Designing a minibinder for a Flavobacteriaceae acyl carrier protein

The target is an acyl carrier protein from Flavobacteriaceae, possibly one domain of a longer chain. Its binding site is a largely helical, nonpolar surface bordered by polar residues and a loop. The binder is a helical minibinder of 94 residues. All structures and changes in binding described here are computed, not measured.

Target sequence: MDYIKKTIKDFFYEFIEDIELGDEEDYFESGIVNSLFAMQLVLFIEKTFKLQLTGEDLDIKKMNTINAVVELVNKKLEKVGQE

Starting binder: NVISEEELEELRRRVRYKGEALAKNFGIKDPLEIAKFILRYAVLALAQELGIDDMEEAEEFAKEFTKNAKTKEEAEKSLKRAFEIFREAIEELQ

Predicted starting complex, target first:
């Protein structure tokens, strides 16, 4: 498991103890998490990876699974490197 | 440790912009509910800036600031109050 994915999964399991999530499982549809979790996730990503998420990044469909969040972070980090 | 007025205003704008964007992505269209959503996001962001690492504690602050807002105007006043509290808290860390 790569560093980014492990970091994101560790965050999820701190919040939703004792619940196993598949990497492609939509955690908003399941009702396991809510809008407050989405807010905390955005703040966590920005702080942990030293990124800024803009309006186009704040799409729930881009953050509704663990793999989706990993992809978002990877894309943002790639753009920082192109700066 | 002191935040400038320009930095505070920029933080206020970023929080409002990101909170509004998230609210729309959750399909929230009621102006009162949008204002409350922004307020919750702002409180969480401010808690993070103050070093509050306990997500449950930060969420309780967010719920407390929104629980009595019955109008958009009340939610906006609570948002201004949250930023005033943040400024006071930062000054005490001096």
């Amino acid at each position: 498991m790569d560093y980014i994915k492990k970091t994101i999964k560790d965050f999820f399991y701190e919040f939703i103890e004792d619940i196993e999530l598949g990497d492609e499982e939509d955690y908003f549809e399941s009702g396991i998490v809510n809008s407050l979790f989405a807010m905390q996730l955005v703040l966590f990503i920005e702080k942990t990876f030293k990124l800024q998420l803009t309006g186009e990044d704040l799409d729930i469909k881009k953050m509704n699974t663990i793999n989706a969040v990993v992809e978002l972070v990877n894309k943002k980090l790639e753009k920082v490197g192109q700066e | 440790n002191v935040i400038s007025e320009e930095e505070l205003e920029e933080l206020r704008r970023r929080v409002r912009y990101k909170g509004e964007a998230l609210a729309k992505n959750f399909g929230i269209k009621d102006p009162l509910e949008i204002a409350k959503f922004i307020l919750r996001y702002a409180v969480l962001a401010l808690a993070q800036e103050l070093g509050i690492d306990d997500m449950e504690e930060a969420e309780e602050f967010a719920k407390e600031f929104t629980k009595n807002a019955k109008t958009k105007e009340e939610a906006e006043k609570s948002l201004k109050r949250a930023f005033e509290i943040f400024r006071e808290a930062i000054e005490e860390l001096q």

The binder's first helix lies against target Phe28, Val42 and the stretch from Gly55 to Ile60. Its second covers target Leu36, Met39 and Leu43, and its third reaches target Phe15 and Gln40. Each design is compared with the template, the best binder so far.

1. The predicted binding call for Y41F/M55H is a gain. Binder Phe41 covers target Met39 and Leu43 as tyrosine did, without a hydroxyl beside these nonpolar groups. Binder His55 gives up methionine's contact with target Phe11 but hydrogen-bonds to the target's Glu14 backbone, and binder Glu59 gains a bond to target Gln40. Either substitution could be responsible, and both enter the template.

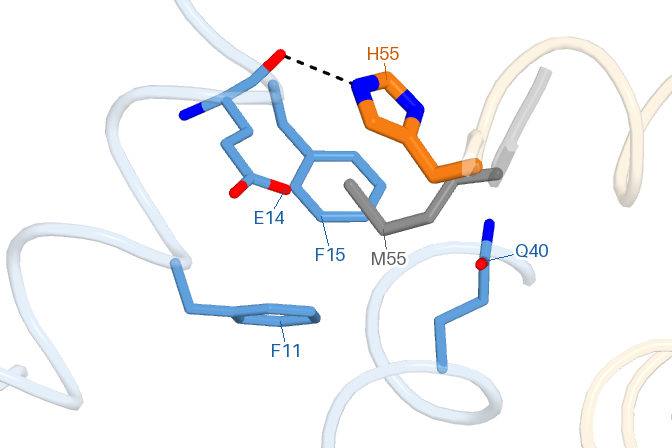
M55H near target Phe11, Glu14, Phe15 and Gln40, with the old side chain gray, the new one orange and target residues blue. Dashes in these pictures mark polar contacts in a single prediction; the text follows the consensus of the predictions, so the two can differ.

2. A45V/H55I is likely a setback for binding. Binder Val45 meets target Leu43, as alanine did. Binder Ile55 reaches target Phe11, but the position's hydrogen bonds to target Glu14 and Gln40 disappear, and the extra nonpolar contact may not repay them. The template stands.

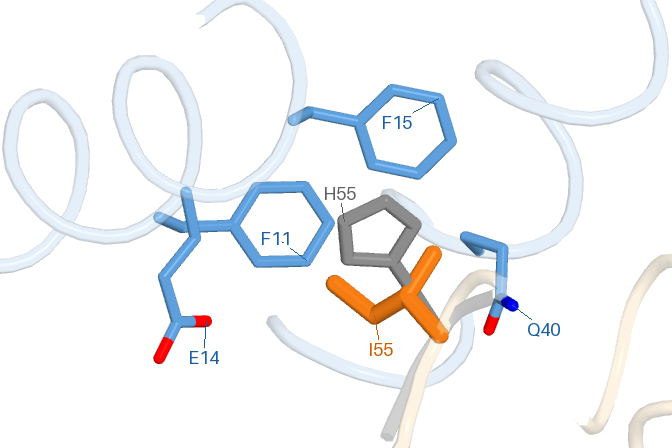
H55I with target Phe11, Glu14, Phe15 and Gln40.

3. Following N25L/F26R/R40A/L44R, the complex is predicted to be far less stable. No reliable binding arrangement emerges, so the new contacts are unknown. Plausibly, arginines suit the largely nonpolar sites of binder Phe26 and Leu44 poorly, while leucine cannot reproduce binder Asn25's side-chain hydrogen bonding. None is kept.

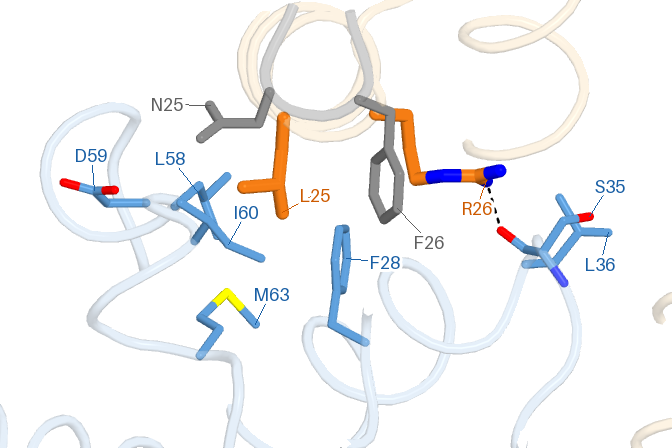
N25L and F26R in the region of target Phe28, Ser35, Leu58 and Ile60.

4. As far as predicted binding goes, K18S/Q48N is detrimental. Binder Lys18 forms a salt bridge with target Glu46 and a hydrogen bond to target Gln52, both beyond serine's reach. The shorter binder Asn48 loses target Leu43. Binder Arg14 takes over the salt bridge, apparently without making up the difference, and the template stays.

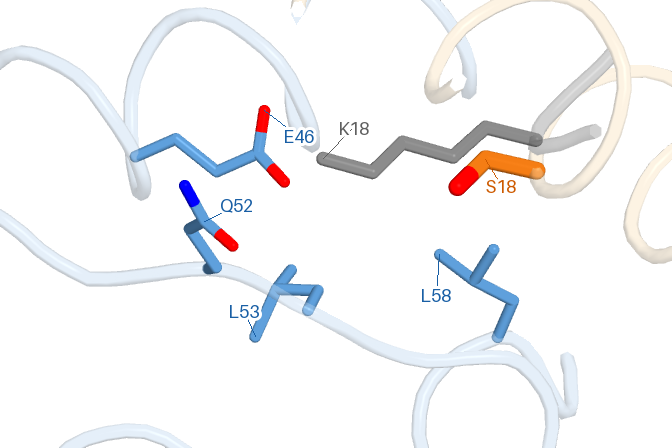
K18S with target Glu46, Gln52, Leu53 and Leu58.

5. The computed binding call for R14Y/H55Y/A58Y/E59V is a large loss. Binder Tyr14 gains target Leu43 and Glu46, but Tyr55 retains only target Phe15, and Tyr58 finds no lasting partner. The hydrogen bonds from binder positions 55 and 59 to target Gln40 vanish, suggesting a loosened third helix. The design is dropped.

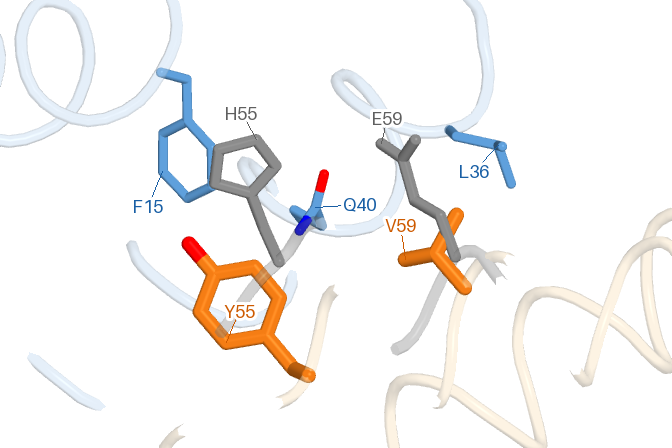
H55Y and E59V near target Phe15, Leu36 and Gln40, with the old binder superposed on the new pose.

6. F26K/L44F is likely a major setback for binding. Binder Phe26 sits among target Phe28, Ser35, Ala38 and Ile60, whereas the charged, flexible lysine only grazes that pocket. Binder Phe44 adds target Leu36, but binder Asn25 loses its bond to target Ile60. The vacated pocket may be the main cost, and neither substitution is kept.

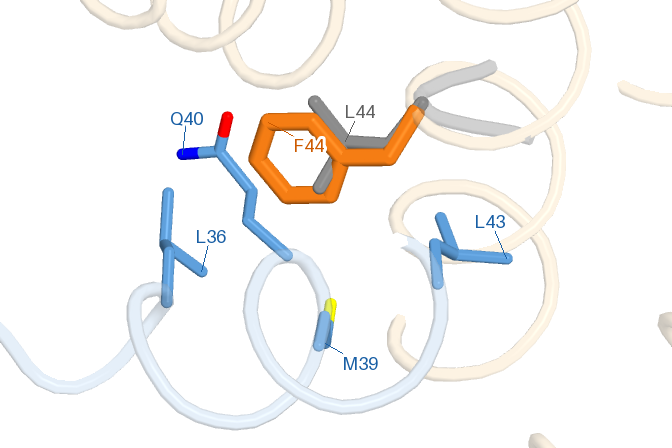
L44F with target Leu36, Met39, Gln40 and Leu43.

7. Following F26V/R40Y/L44Y/A45T, the modelled complex is much less stable. Binder Val26 is nonpolar but small, and no longer reaches target Ala38 or Ile60. Binder Tyr40, Tyr44 and Thr45 keep their predecessors' partners, although binder Asn25 and Gln48 lose bonds to the target backbone. An underfilled pocket and a crowded second helix could both contribute. The template is unchanged.

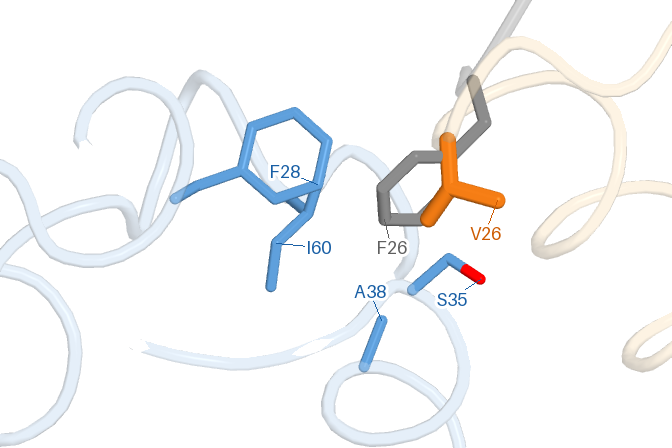
F26V with target Phe28, Ser35, Ala38 and Ile60.

8. For predicted binding, A21L/F26Q/Q48Y/H55W is strongly detrimental. Binder Leu21 adds target Gly55, and binder Trp55 spreads across target Phe11, Phe15 and Phe44. However, the polar binder Gln26 loses target Ser35 and Ala38, and binder Tyr48 lacks glutamine's bond to the target's Leu43 backbone. Added bulk elsewhere does not seem to compensate, so the design is set aside.

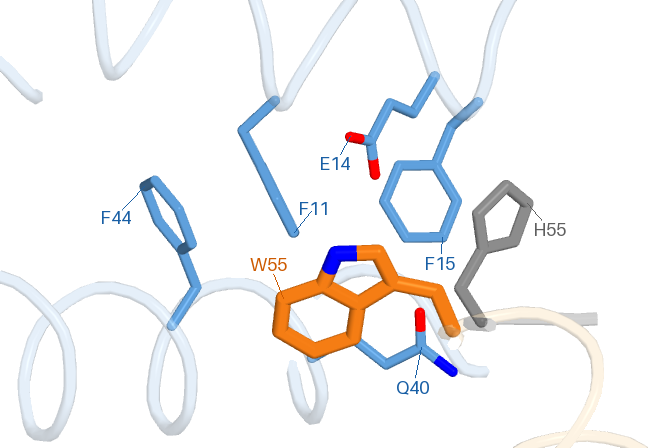
H55W with target Phe11, Glu14, Phe15, Gln40 and Phe44.

9. The predicted binding call for N25Q/E64N is no change. Binder Gln25 preserves the hydrogen bond to the target's Ile60 backbone and trades the one to target Leu58 for side-by-side contact, so a longer amide appears tolerated. Binder position 64 has no persistent partner either way. The template keeps its original residues.

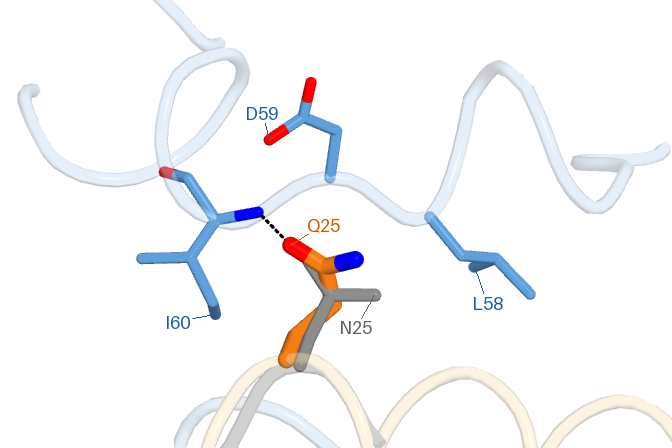
N25Q with target Leu58, Asp59 and Ile60.

10. L22S/F26Y/L44V/A58I is likely a severe setback for binding. Binder Leu22 nestles among target Met39, Val42 and Leu58, and serine only brushes the last. Binder Tyr26, although aromatic, loses target Phe28 and Ala38. Binder Val44 and Ile58 add contact with target Leu43 and Gln40, respectively, probably too little to offset the weakened nonpolar core. Nothing carries forward.

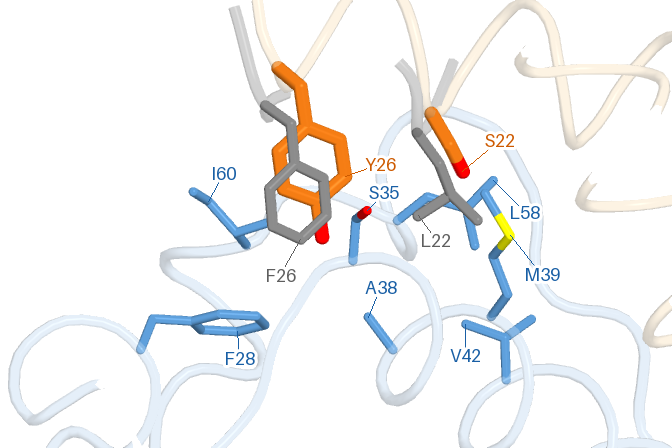
F26Y and L22S with target Phe28, Ala38, Met39, Val42 and Leu58.

11. Following K18H/N25Y/Q48F/E59H, the complex is expected to be far less stable. Its geometry is too uncertain for contacts to explain the result. Each substitution puts a ring in place of a polar side chain that bonded to the target, so lost bonds and poor fit are both possible. The template remains.

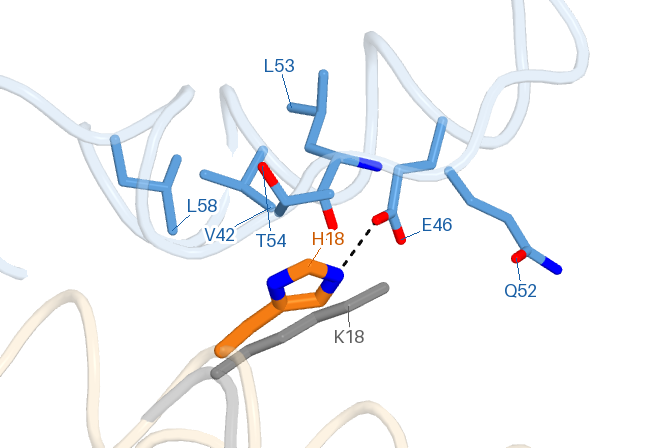
K18H in the region of target Glu46, Gln52 and Leu58.

12. In terms of computed binding, F41W/A58T is detrimental. Binder Trp41 adds target Val42, but binder Leu22 loses target Met39 and binder Ala45 loses target Leu43, as though the larger ring displaces its neighbors. Binder His55 also loses its bond to target Glu14. Binder Thr58, like alanine, only skims target Gln40. Both are discarded.

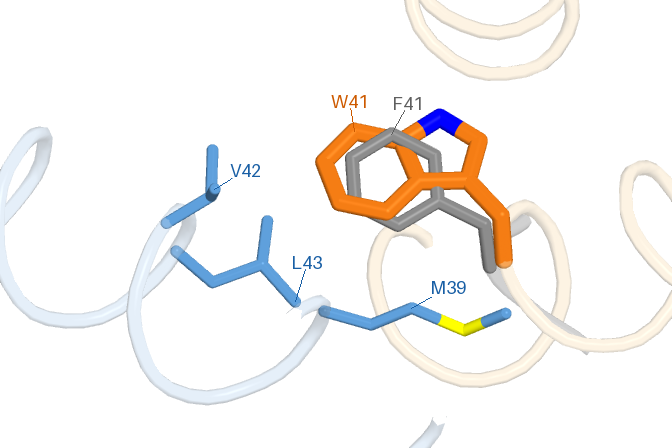
F41W with target Met39, Val42 and Leu43.

13. The predicted binding call for L22F/R40K is a loss. Binder Phe22 keeps leucine's partners and adds target Ala38 and Met63, while binder Lys40 matches arginine's contacts. Yet binder Ala21 leaves target Leu58, and binder Asn25 loses its bond to target Ile60. The ring may wedge the first helix away from the loop. The template holds.

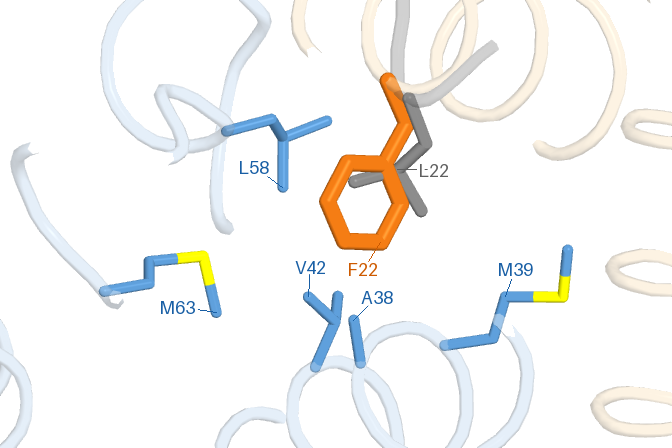
L22F with target Ala38, Met39, Val42, Leu58 and Met63.

14. R14H/N25E/Q48L/K63A is likely a wash for binding. Binder Glu25 keeps a bond to the target's Ile60 backbone, despite a like charge nearby on target Asp59. Binder Leu48 still lies against target Leu43 and Lys47, without glutamine's hydrogen bond. Binder positions 14 and 63 have little contact to lose. The template is retained.

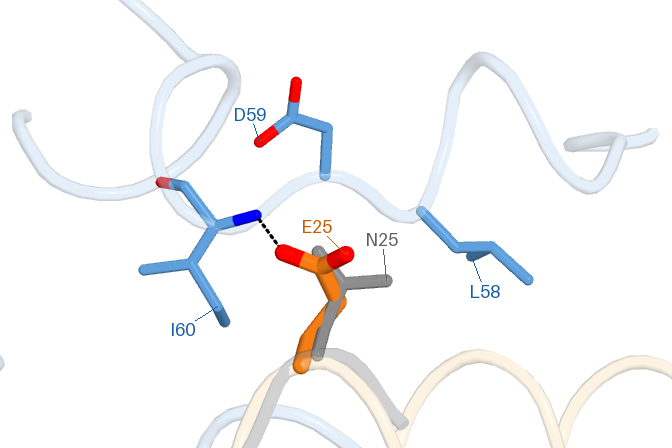
N25E with target Leu58, Asp59 and Ile60.

15. Following N1S/R40T/E59A/I90V, the complex is predicted to be more stable. Binder Thr40 keeps target Met39 but releases target Leu36. Binder Ala59 only grazes that leucine and gives up the bond to target Gln40, while binder positions 1 and 90 stay outside the interface. The contacts do not explain the gain, though removing charges beside the target's leucine may help. This design becomes the template.

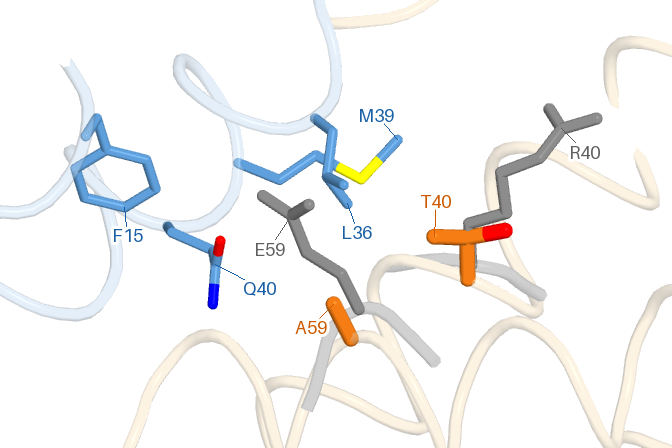
R40T and E59A with target Phe15, Leu36, Met39 and Gln40.

16. As far as predicted binding goes, N25Q/H55P is neutral. Binder Gln25 again bonds to the target's Ile60 backbone. Binder Pro55 loses target Glu14 but keeps target Phe15 and the backbone bond to target Gln40, which may matter more than the histidine ring itself. Neither is adopted.

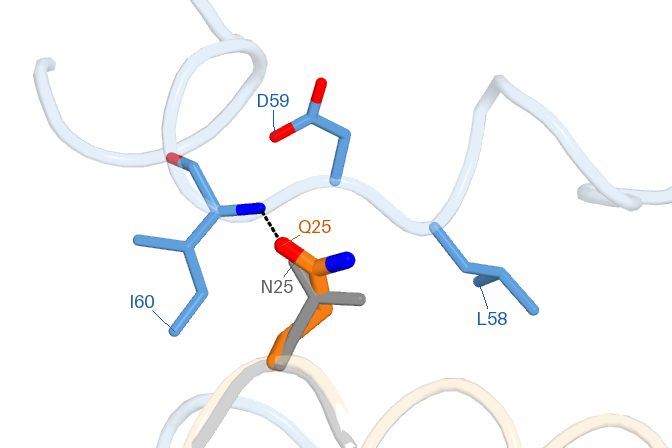
N25Q with target Leu58, Asp59 and Ile60.

Design 15 is the best overall, carrying N1S/R40T/Y41F/M55H/E59A/I90V. It is predicted to bind far better than the starting binder, and its interface is modelled with confidence.

Final binder: SVISEEELEELRRRVRYKGEALAKNFGIKDPLEIAKFILTFAVLALAQELGIDDHEEAAEFAKEFTKNAKTKEEAEKSLKRAFEIFREAVEELQ

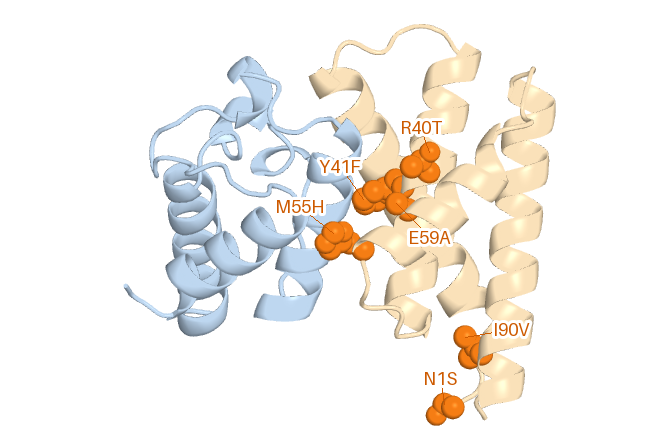
The final complex, with the target pale blue, the binder pale orange and side chains that differ from the start as orange spheres.

The predictions favor a closely fitted nonpolar core. Binder Phe26 fills the pocket by target Phe28 and Ile60, and binder Leu22, Phe37, Phe41 and Leu44 surround target Met39. Every design replacing Phe26 is predicted to bind far worse, although each also changes other positions. Designs with a smaller or larger residue at binder position 22, or tryptophan at 41, also fall behind.

Around this core, the predictions favor a long positive side chain at binder position 18 for target Glu46, and a residue at 25 that can hydrogen-bond to the target's Ile60 backbone. Binder position 48 accepts glutamine or leucine against target Leu43. At binder position 55, histidine or proline preserves the backbone bond to target Gln40, and small uncharged residues at 40 and 59 appear in the best design. The changes to avoid are those that put charge into the core, underfill it, or add bulk at the expense of backbone hydrogen bonds.